Q: The target is the bacterial divalent-cation tolerance protein CutA: MSGEIIVLVTSANGDEASKIAEALVRERLAACVNIISDVESVYRWEGKVARDREMLLVIKTTADRYSELEQRIHKLHSYSTPEVVAIPIQQGSANYLTWLRESVER

The starting antibody Fv, numbered sequentially along each chain, is: VH: DVQLQESGPGLVKPSQSLSLTCSVTGYSITSSYYLSWIRQFPGNKLEWMGYIDFDGDTKFNPSLKSRFSITRDTSKNQFFLKLNSVTTEDTATYYCTRQRVKTHYIEFWGQGTSVTVSS VL: DIQLTQTTSSLSASLGDRVTISCRASQDIADYLNWYQQKPDGTVKLLIYYADNLHSGVPSRFTASGSGRDYSLAISNLEQEDIATYFCQQHLSKPYTFGGGTKLEIK

The predicted pose of the binder on its target:
Amino acid sequence: MSGEIIVLVTSANGDEASKIAEALVRERLAACVNIISDVESVYRWEGKVARDREMLLVIKTTADRYSELEQRIHKLHSYSTPEVVAIPIQQGSANYLTWLRESVER
Amino acid sequence: DVQLQESGPGLVKPSQSLSLTCSVTGYSITSSYYLSWIRQFPGNKLEWMGYIDFDGDTKFNPSLKSRFSITRDTSKNQFFLKLNSVTTEDTATYYCTRQRVKTHYIEFWGQGTSVTVSS
Amino acid sequence: DIQLTQTTSSLSASLGDRVTISCRASQDIADYLNWYQQKPDGTVKLLIYYADNLHSGVPSRFTASGSGRDYSLAISNLEQEDIATYFCQQHLSKPYTFGGGTKLEIK
């Protein structure tokens, strides 16, 4: 049951985001990674409200690659507890989804 | 570009207080960073002295106990070291540093300022 | 406090050589180990974070490895600009501590 998913990851800066994106695509863990700059993040850190600017990676892959993808991100990421969350792609164009699946085949 | 620059007196007499300033450019010190002081003794030994966080809370190396404080002025984008009752053992090069709270490494170091404690 | 030991305090090598600098922790630090370079002018820069990740802008001739208590930094094809003192630093627990440094000289 491999479903297409989007995985959302935040990162510290553009160089880190590029390093992660390139590794995931090169290793066929992701078909595509969009990198969105200047994301303002507001979150709790040690009981306080923190604010900083981050990068957002929008990663397209399949559910059966998620575990390997997550492990690879944890290895490359500079955060001790990186944000790595997946959401299912409910619908998409058939040609695009076919390309997505083929791009992450082992 | 992020830059940190230390300033202050290079010579302090024993029993007096040492005060140093770190001026930060390129980023706001109210963003989610730990701003730290690290010193290097003669002979190369490095000592993490402590930090002030984005909310103004501090954490110090127990070895410095009540002698050490860090404060900040967010309007000038500066933070400060104060070390009381100095002895010749406090002779060192003092660095200010910046680390994002989520990371486990120091991203930026200042140039360092040499402080001698001598009569 | 976690102690870090760099048993080699000074190291001489020739241009083009490969050198390895060791760091041993007093306890398992779970890869929370960084490497910093201090140039002769006092400038300090991050090289490696989380045991073996190369920081942005650091030449690929720098590599690192290790786990548990034992870590190493390797420099291949030594260049004149690599003359520096290299420090390991643990980031597992406060107070954060550093190794004693390994000074690299080109003969």

A: All structures and binding effects here are computed, not measured.

Q: What does heavy F54→T/R100→S/Y105→I do?

A: It is predicted to weaken binding sharply. In the starting design, heavy F54 in CDR-H2 rests against target K48 and A50. In CDR-H3, R100 forms a salt bridge with target D52 and hydrogen-bonds to the backbone of A12 and R53, while Y105 touches target S78. The variant cannot be placed reliably, so no single replacement can be blamed.

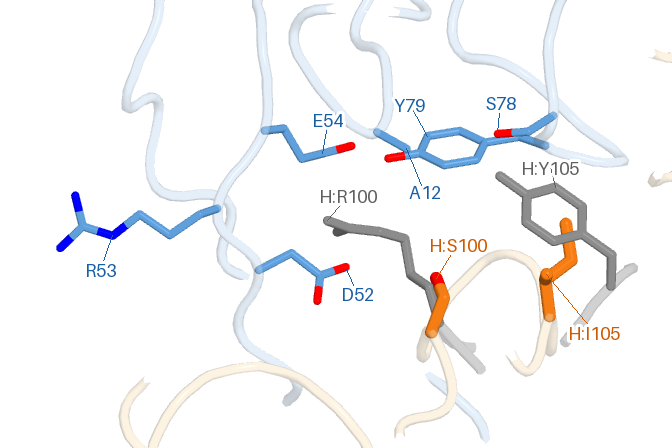
Heavy R100→S/Y105→I near target A12, D52, R53 and S78, with old side chains gray, new ones orange and target residues blue. In every panel, a dashed line is a polar contact in that particular model; only those that persist from model to model count as bonds in the text.

Q: And heavy S32→W/D55→Y/R100→I?

A: This too is predicted to weaken binding greatly. Heavy S32 in CDR-H1 hydrogen-bonds to the backbone of target R51, and D55 in CDR-H2 lies against target K48. Bulky rings may crowd these sites, and isoleucine cannot make R100's salt bridge, but the new arrangement is too uncertain to tell.

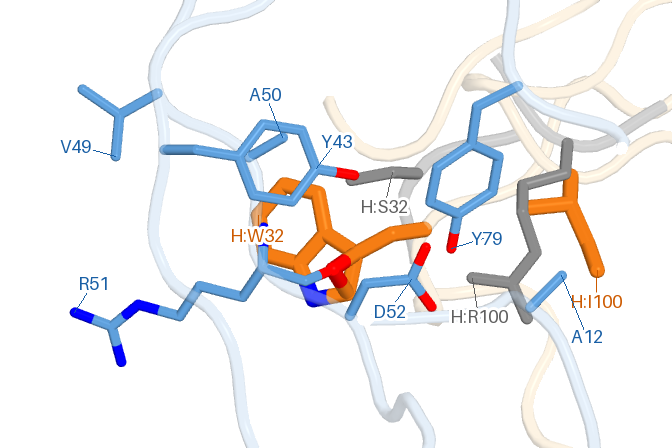
Heavy S32→W/R100→I beside target A12, R51, D52 and Y79.

Q: How does heavy F54→L/D57→I/H104→Q fare?

A: Predicted binding weakens drastically. The step removes heavy F54's ring, D57's salt bridge with target K48, and the histidine that hydrogen-bonds to target S80. No trustworthy complex emerges, so the losses cannot be separated. The starting sequence remains the working design.

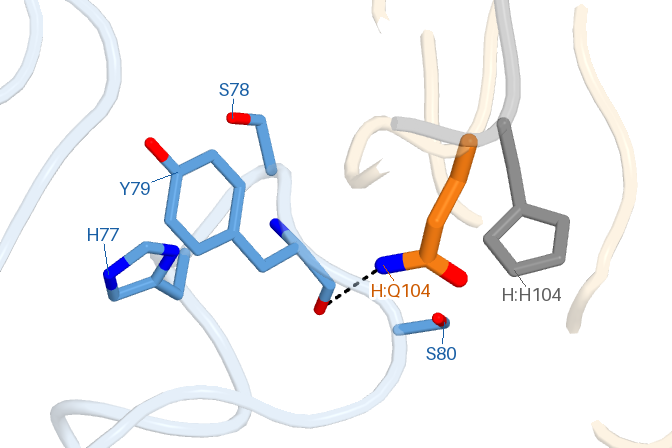
Heavy H104→Q beside target S78, Y79 and S80.

Q: What about heavy S32→A alone?

A: It is predicted to strengthen binding and enters the working design. Alanine keeps the backbone-to-backbone hydrogen bond with target R51 and the contact with D52, giving up only the hydroxyl's bond to R51. The contacts do not explain the gain, though a methyl group may be easier to bury here than a hydroxyl.

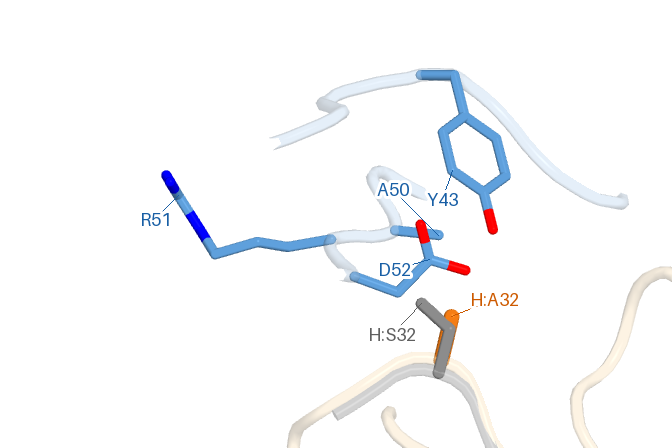
Heavy S32→A beside target A50, R51 and D52.

Q: What follows from heavy R100→H?

A: Binding is predicted to weaken, so arginine stays. Histidine touches target Y79 and hydrogen-bonds to D52, but the salt bridge and the bonds to the A12 and R53 backbone disappear. A short, mostly neutral side chain probably cannot match arginine's reach and charge.

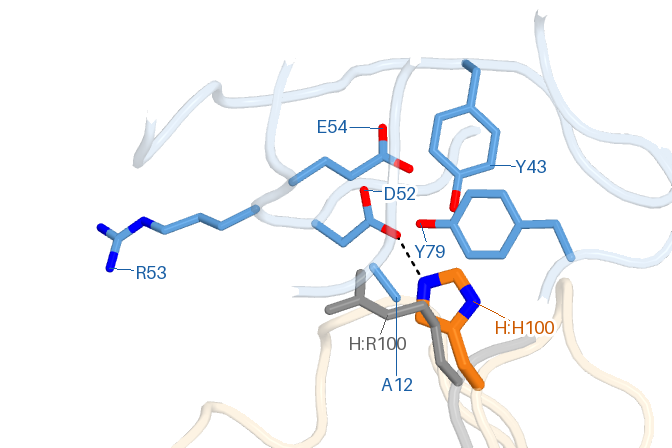
Heavy R100→H among target A12, D52, R53 and Y79.

Q: What happens with heavy T103→Q/H104→E/Y105→F?

A: Together these CDR-H3 replacements are predicted to strengthen binding, and all are kept. Heavy Q103 retains threonine's contacts with target S78 and Y79 and adds a hydrogen bond to S78. E104 still touches target S80 but loses histidine's hydrogen bond. F105 meets target S78 as tyrosine did, suggesting the hydroxyl is dispensable. Glutamine's longer polar arm may supply the gain, but it is not tested alone.

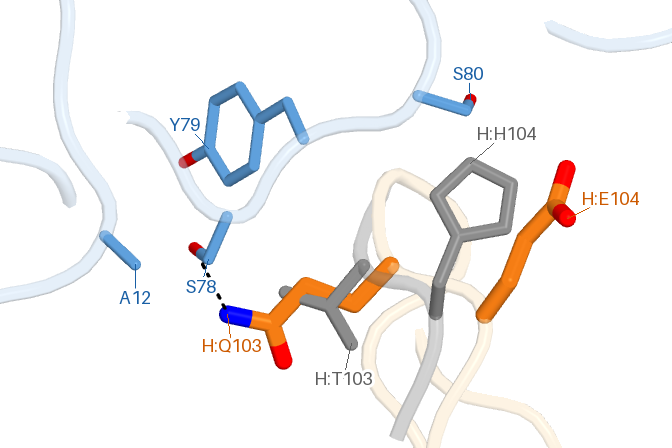
Heavy T103→Q/H104→E beside target S78, Y79 and S80.

Q: And heavy S31→R/D55→A with light Y32→K?

A: The combination is predicted to strengthen binding and becomes the working design. Heavy S31 in CDR-H1 only grazed target R51, whereas arginine lies against it and forms a salt bridge with E40, despite the like charge of target R53 nearby. Heavy A55 largely withdraws from target K48, and light position 32 in CDR-L1 has no lasting contact before or after. Elsewhere, heavy F54 gains contact with target V49, and light Y49 loses a hydrogen bond to the target L76 backbone. The new charge pair is a plausible cause, though the credit cannot be divided.

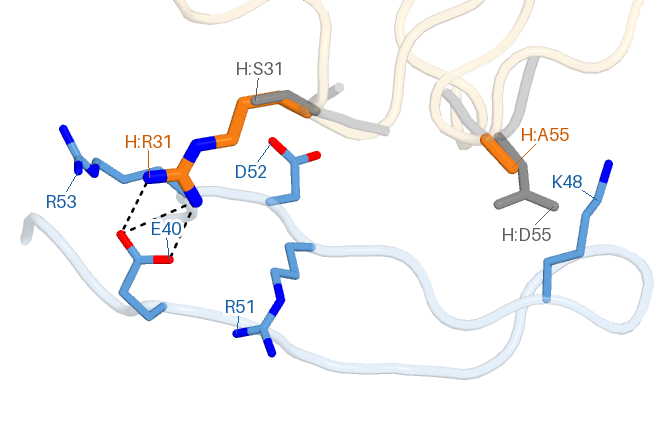
Heavy S31→R/D55→A near target E40, K48, R51 and R53.

Q: What comes of heavy R100→H/K102→R with light N53→R?

A: Weaker binding is predicted, and the step is dropped. In CDR-H3, heavy R102 preserves lysine's contacts with target Y43, W45 and Y79, its salt bridge with E54 and its backbone bond with S80. Light R53 in CDR-L2 hydrogen-bonds to the backbone of target H74, K75 and H77, where asparagine only brushed K75. Heavy H100 again lacks arginine's salt bridge and bonds to the target backbone, which probably outweighs those additions.

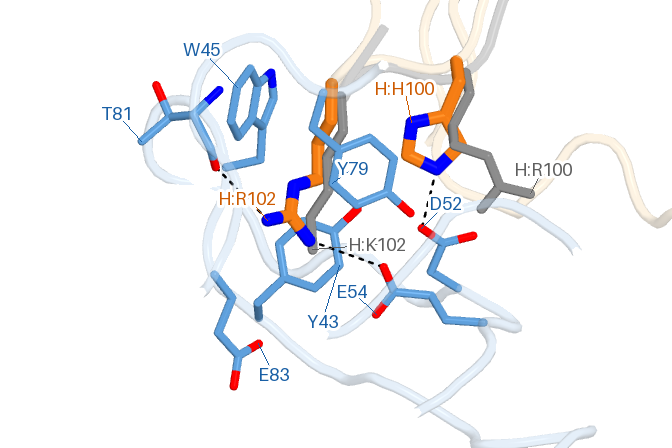
Heavy R100→H/K102→R among target Y43, W45, D52, E54 and Y79.

Q: What is the effect of heavy L35→W?

A: Predicted binding is about the same, so leucine stays. Neither side chain at this CDR-H1 position consistently reaches the target. Heavy F54 loses its contact with target V49, at no evident cost.

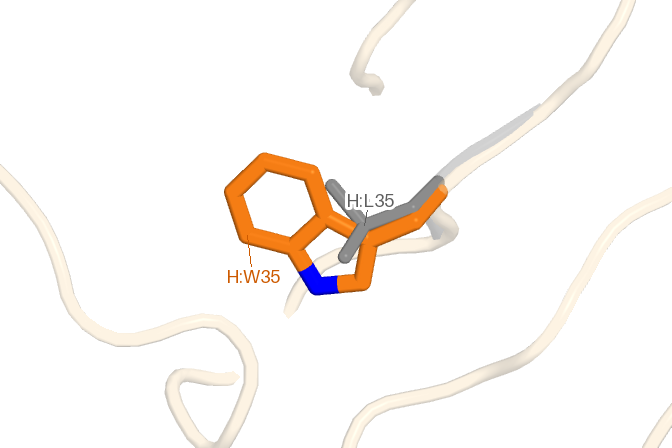
Heavy L35→W, with no target residue close enough to draw.

Q: How about heavy Y34→H/V101→L/Q103→V?

A: The step is predicted to weaken binding and is set aside. Heavy Y34 in CDR-H1 hydrogen-bonds to target W45 and E46, while the shorter histidine makes no stable contact. Heavy L101 meets target W45 as valine did, and V103 still touches target S78 and Y79 but loses the hydrogen bond. Bonds from heavy R100 to target R53 and from light S56 to target D15 also vanish. The loss of polar contacts at heavy 34 and 103 may be responsible.

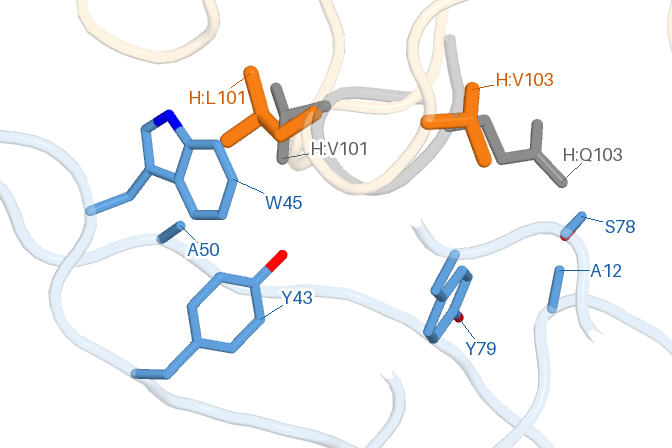
Heavy V101→L/Q103→V near target W45, S78 and Y79.

Q: And heavy R31→G/R100→H/K102→R?

A: These replacements are predicted to weaken binding and are not kept. Glycine gives up the salt bridge with target E40, histidine gives up the one with D52, and heavy A32 slips away from target D52. Heavy R102 keeps lysine's contacts and adds a hydrogen bond to the target T81 backbone. Since R102 only appears alongside H100, its own effect is unknown.

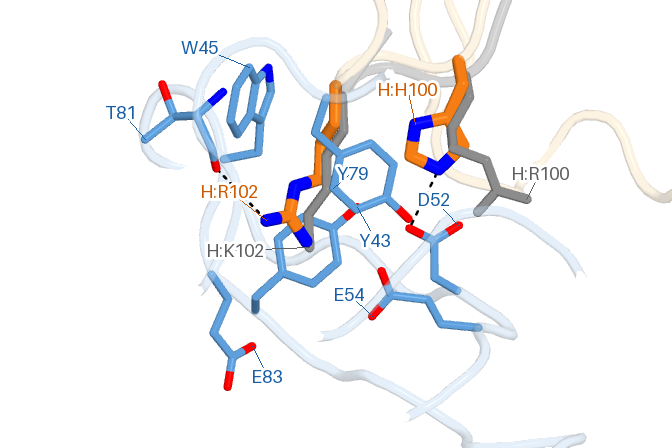
Heavy R100→H/K102→R near target D52, E54, Y79 and T81.

Q: What does heavy R31→N/F54→H/V101→G give?

A: It is predicted to weaken binding severely, and the working design stands. Heavy R31 paired with target E40, F54 spanned target W45, K48, V49 and A50, and V101 also leaned on W45. Stripping nonpolar surface from around that tryptophan may be costly, but the variant's position on the target is too uncertain to confirm this.

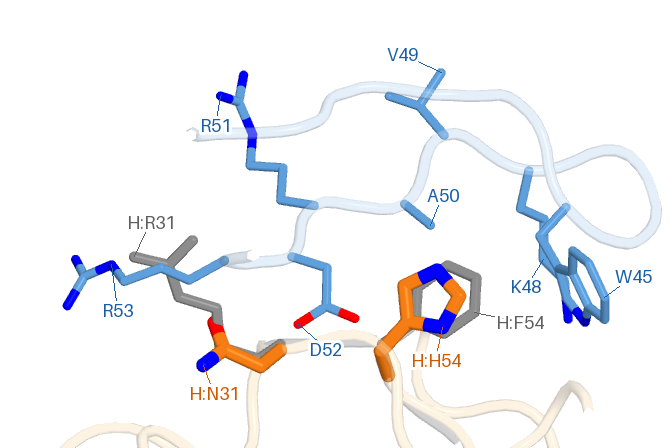
Heavy R31→N/F54→H near target W45, K48, A50 and R51, with the variant laid onto the earlier design's pose.

Q: What about heavy R31→Y/R100→D with light S56→Y?

A: Binding is predicted to weaken, so none is adopted. Heavy Y31 lies along target R51, D52 and R53 and hydrogen-bonds to R53, but loses the E40 salt bridge. Light Y56 in CDR-L2 touches target D15 without serine's hydrogen bond. Heavy D100 loses arginine's contacts and sets a negative charge beside target D52. That repulsion probably hurts, even though heavy K102 now pairs with target D52 and hydrogen-bonds to Y43.

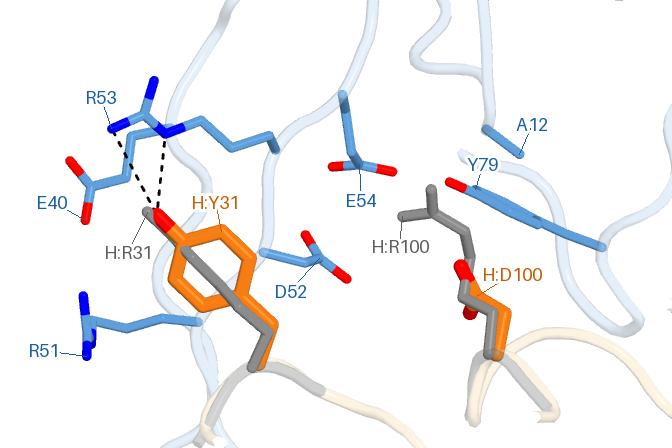
Heavy R31→Y/R100→D among target E40, R51, D52 and R53.

Q: How does light Y96→W fare?

A: It leaves predicted binding essentially unchanged, and tyrosine stays. Neither ring at this CDR-L3 position makes lasting contact with the target.

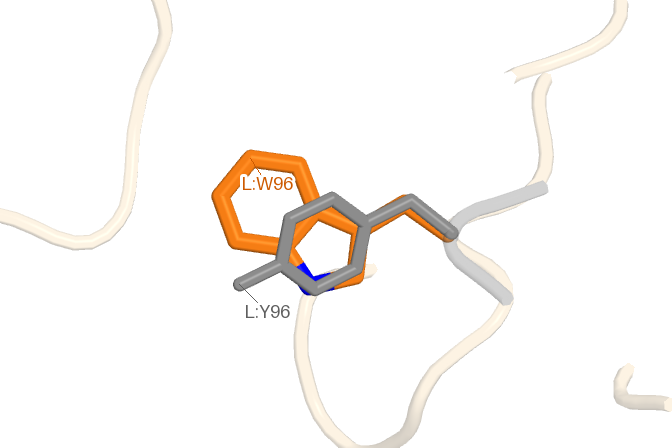
Light Y96→W, with no target residue near enough to show.

Q: And light Y49→K?

A: No clear change in binding is predicted, so this framework tyrosine is retained. Lysine touches target S78 just as the ring did. Light N53 gains a hydrogen bond to the target K75 backbone, while the bonds from heavy R100 to target R53 and from light S56 to target D15 are lost. These shifts may cancel or simply matter little.

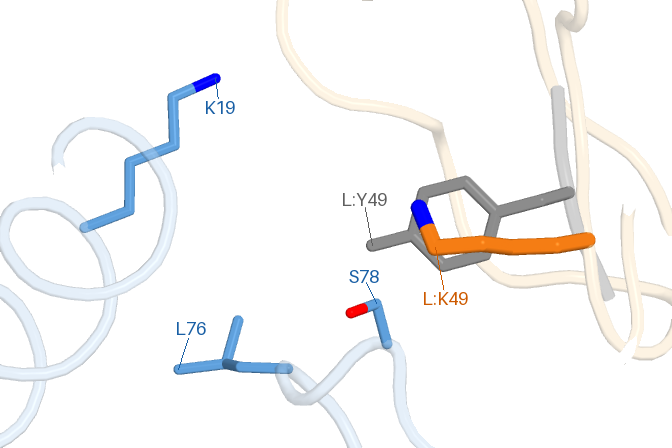
Light Y49→K near target K19, L76 and S78.

Q: Which design comes out best?

A: The working design, carrying heavy S31→R/S32→A/D55→A/T103→Q/H104→E/Y105→F and light Y32→K, is predicted to bind far more strongly than the start, with a confidently modelled interface. Its sequence is: VH: DVQLQESGPGLVKPSQSLSLTCSVTGYSITRAYYLSWIRQFPGNKLEWMGYIDFAGDTKFNPSLKSRFSITRDTSKNQFFLKLNSVTTEDTATYYCTRQRVKQEFIEFWGQGTSVTVSS VL: DIQLTQTTSSLSASLGDRVTISCRASQDIADKLNWYQQKPDGTVKLLIYYADNLHSGVPSRFTASGSGRDYSLAISNLEQEDIATYFCQQHLSKPYTFGGGTKLEIK

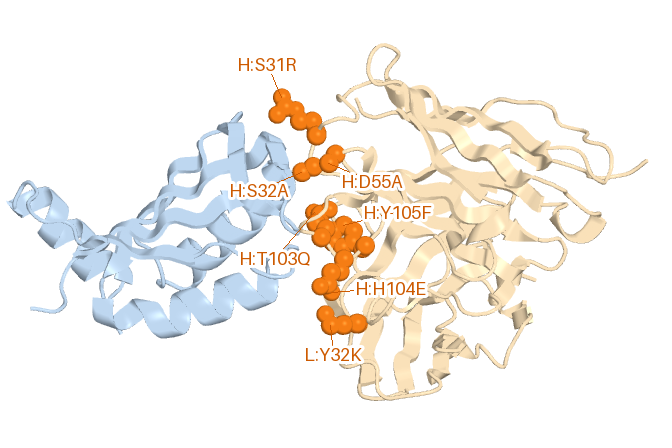
The final complex, with the target pale blue, the binder pale orange and side chains that differ from the start as orange spheres.

Q: What does this target want from a binder?

A: The predictions favor an interface carried mainly by the heavy chain. The clearest preferences, each tested alone, are arginine over histidine at heavy 100, reaching target D52 and nearby backbone, and alanine over serine at heavy 32, against target R51 and D52.

With less direct support, they favor heavy R31 and K102 opposite target E40 and E54, and heavy D53 and D57 opposite target K48. Around target W45, they favor nonpolar heavy F54 and V101 plus hydrogen-bonding Y34. Along target S78 to S80, heavy Q103, E104 and F105 do well as a group. Heavy 35 and light 49 and 96 tolerate the replacements tried without benefit.

The predictions argue against a short or acidic side chain at heavy 100 and, more tentatively, against bulk at heavy 32 or losing the phenyl ring at heavy 54.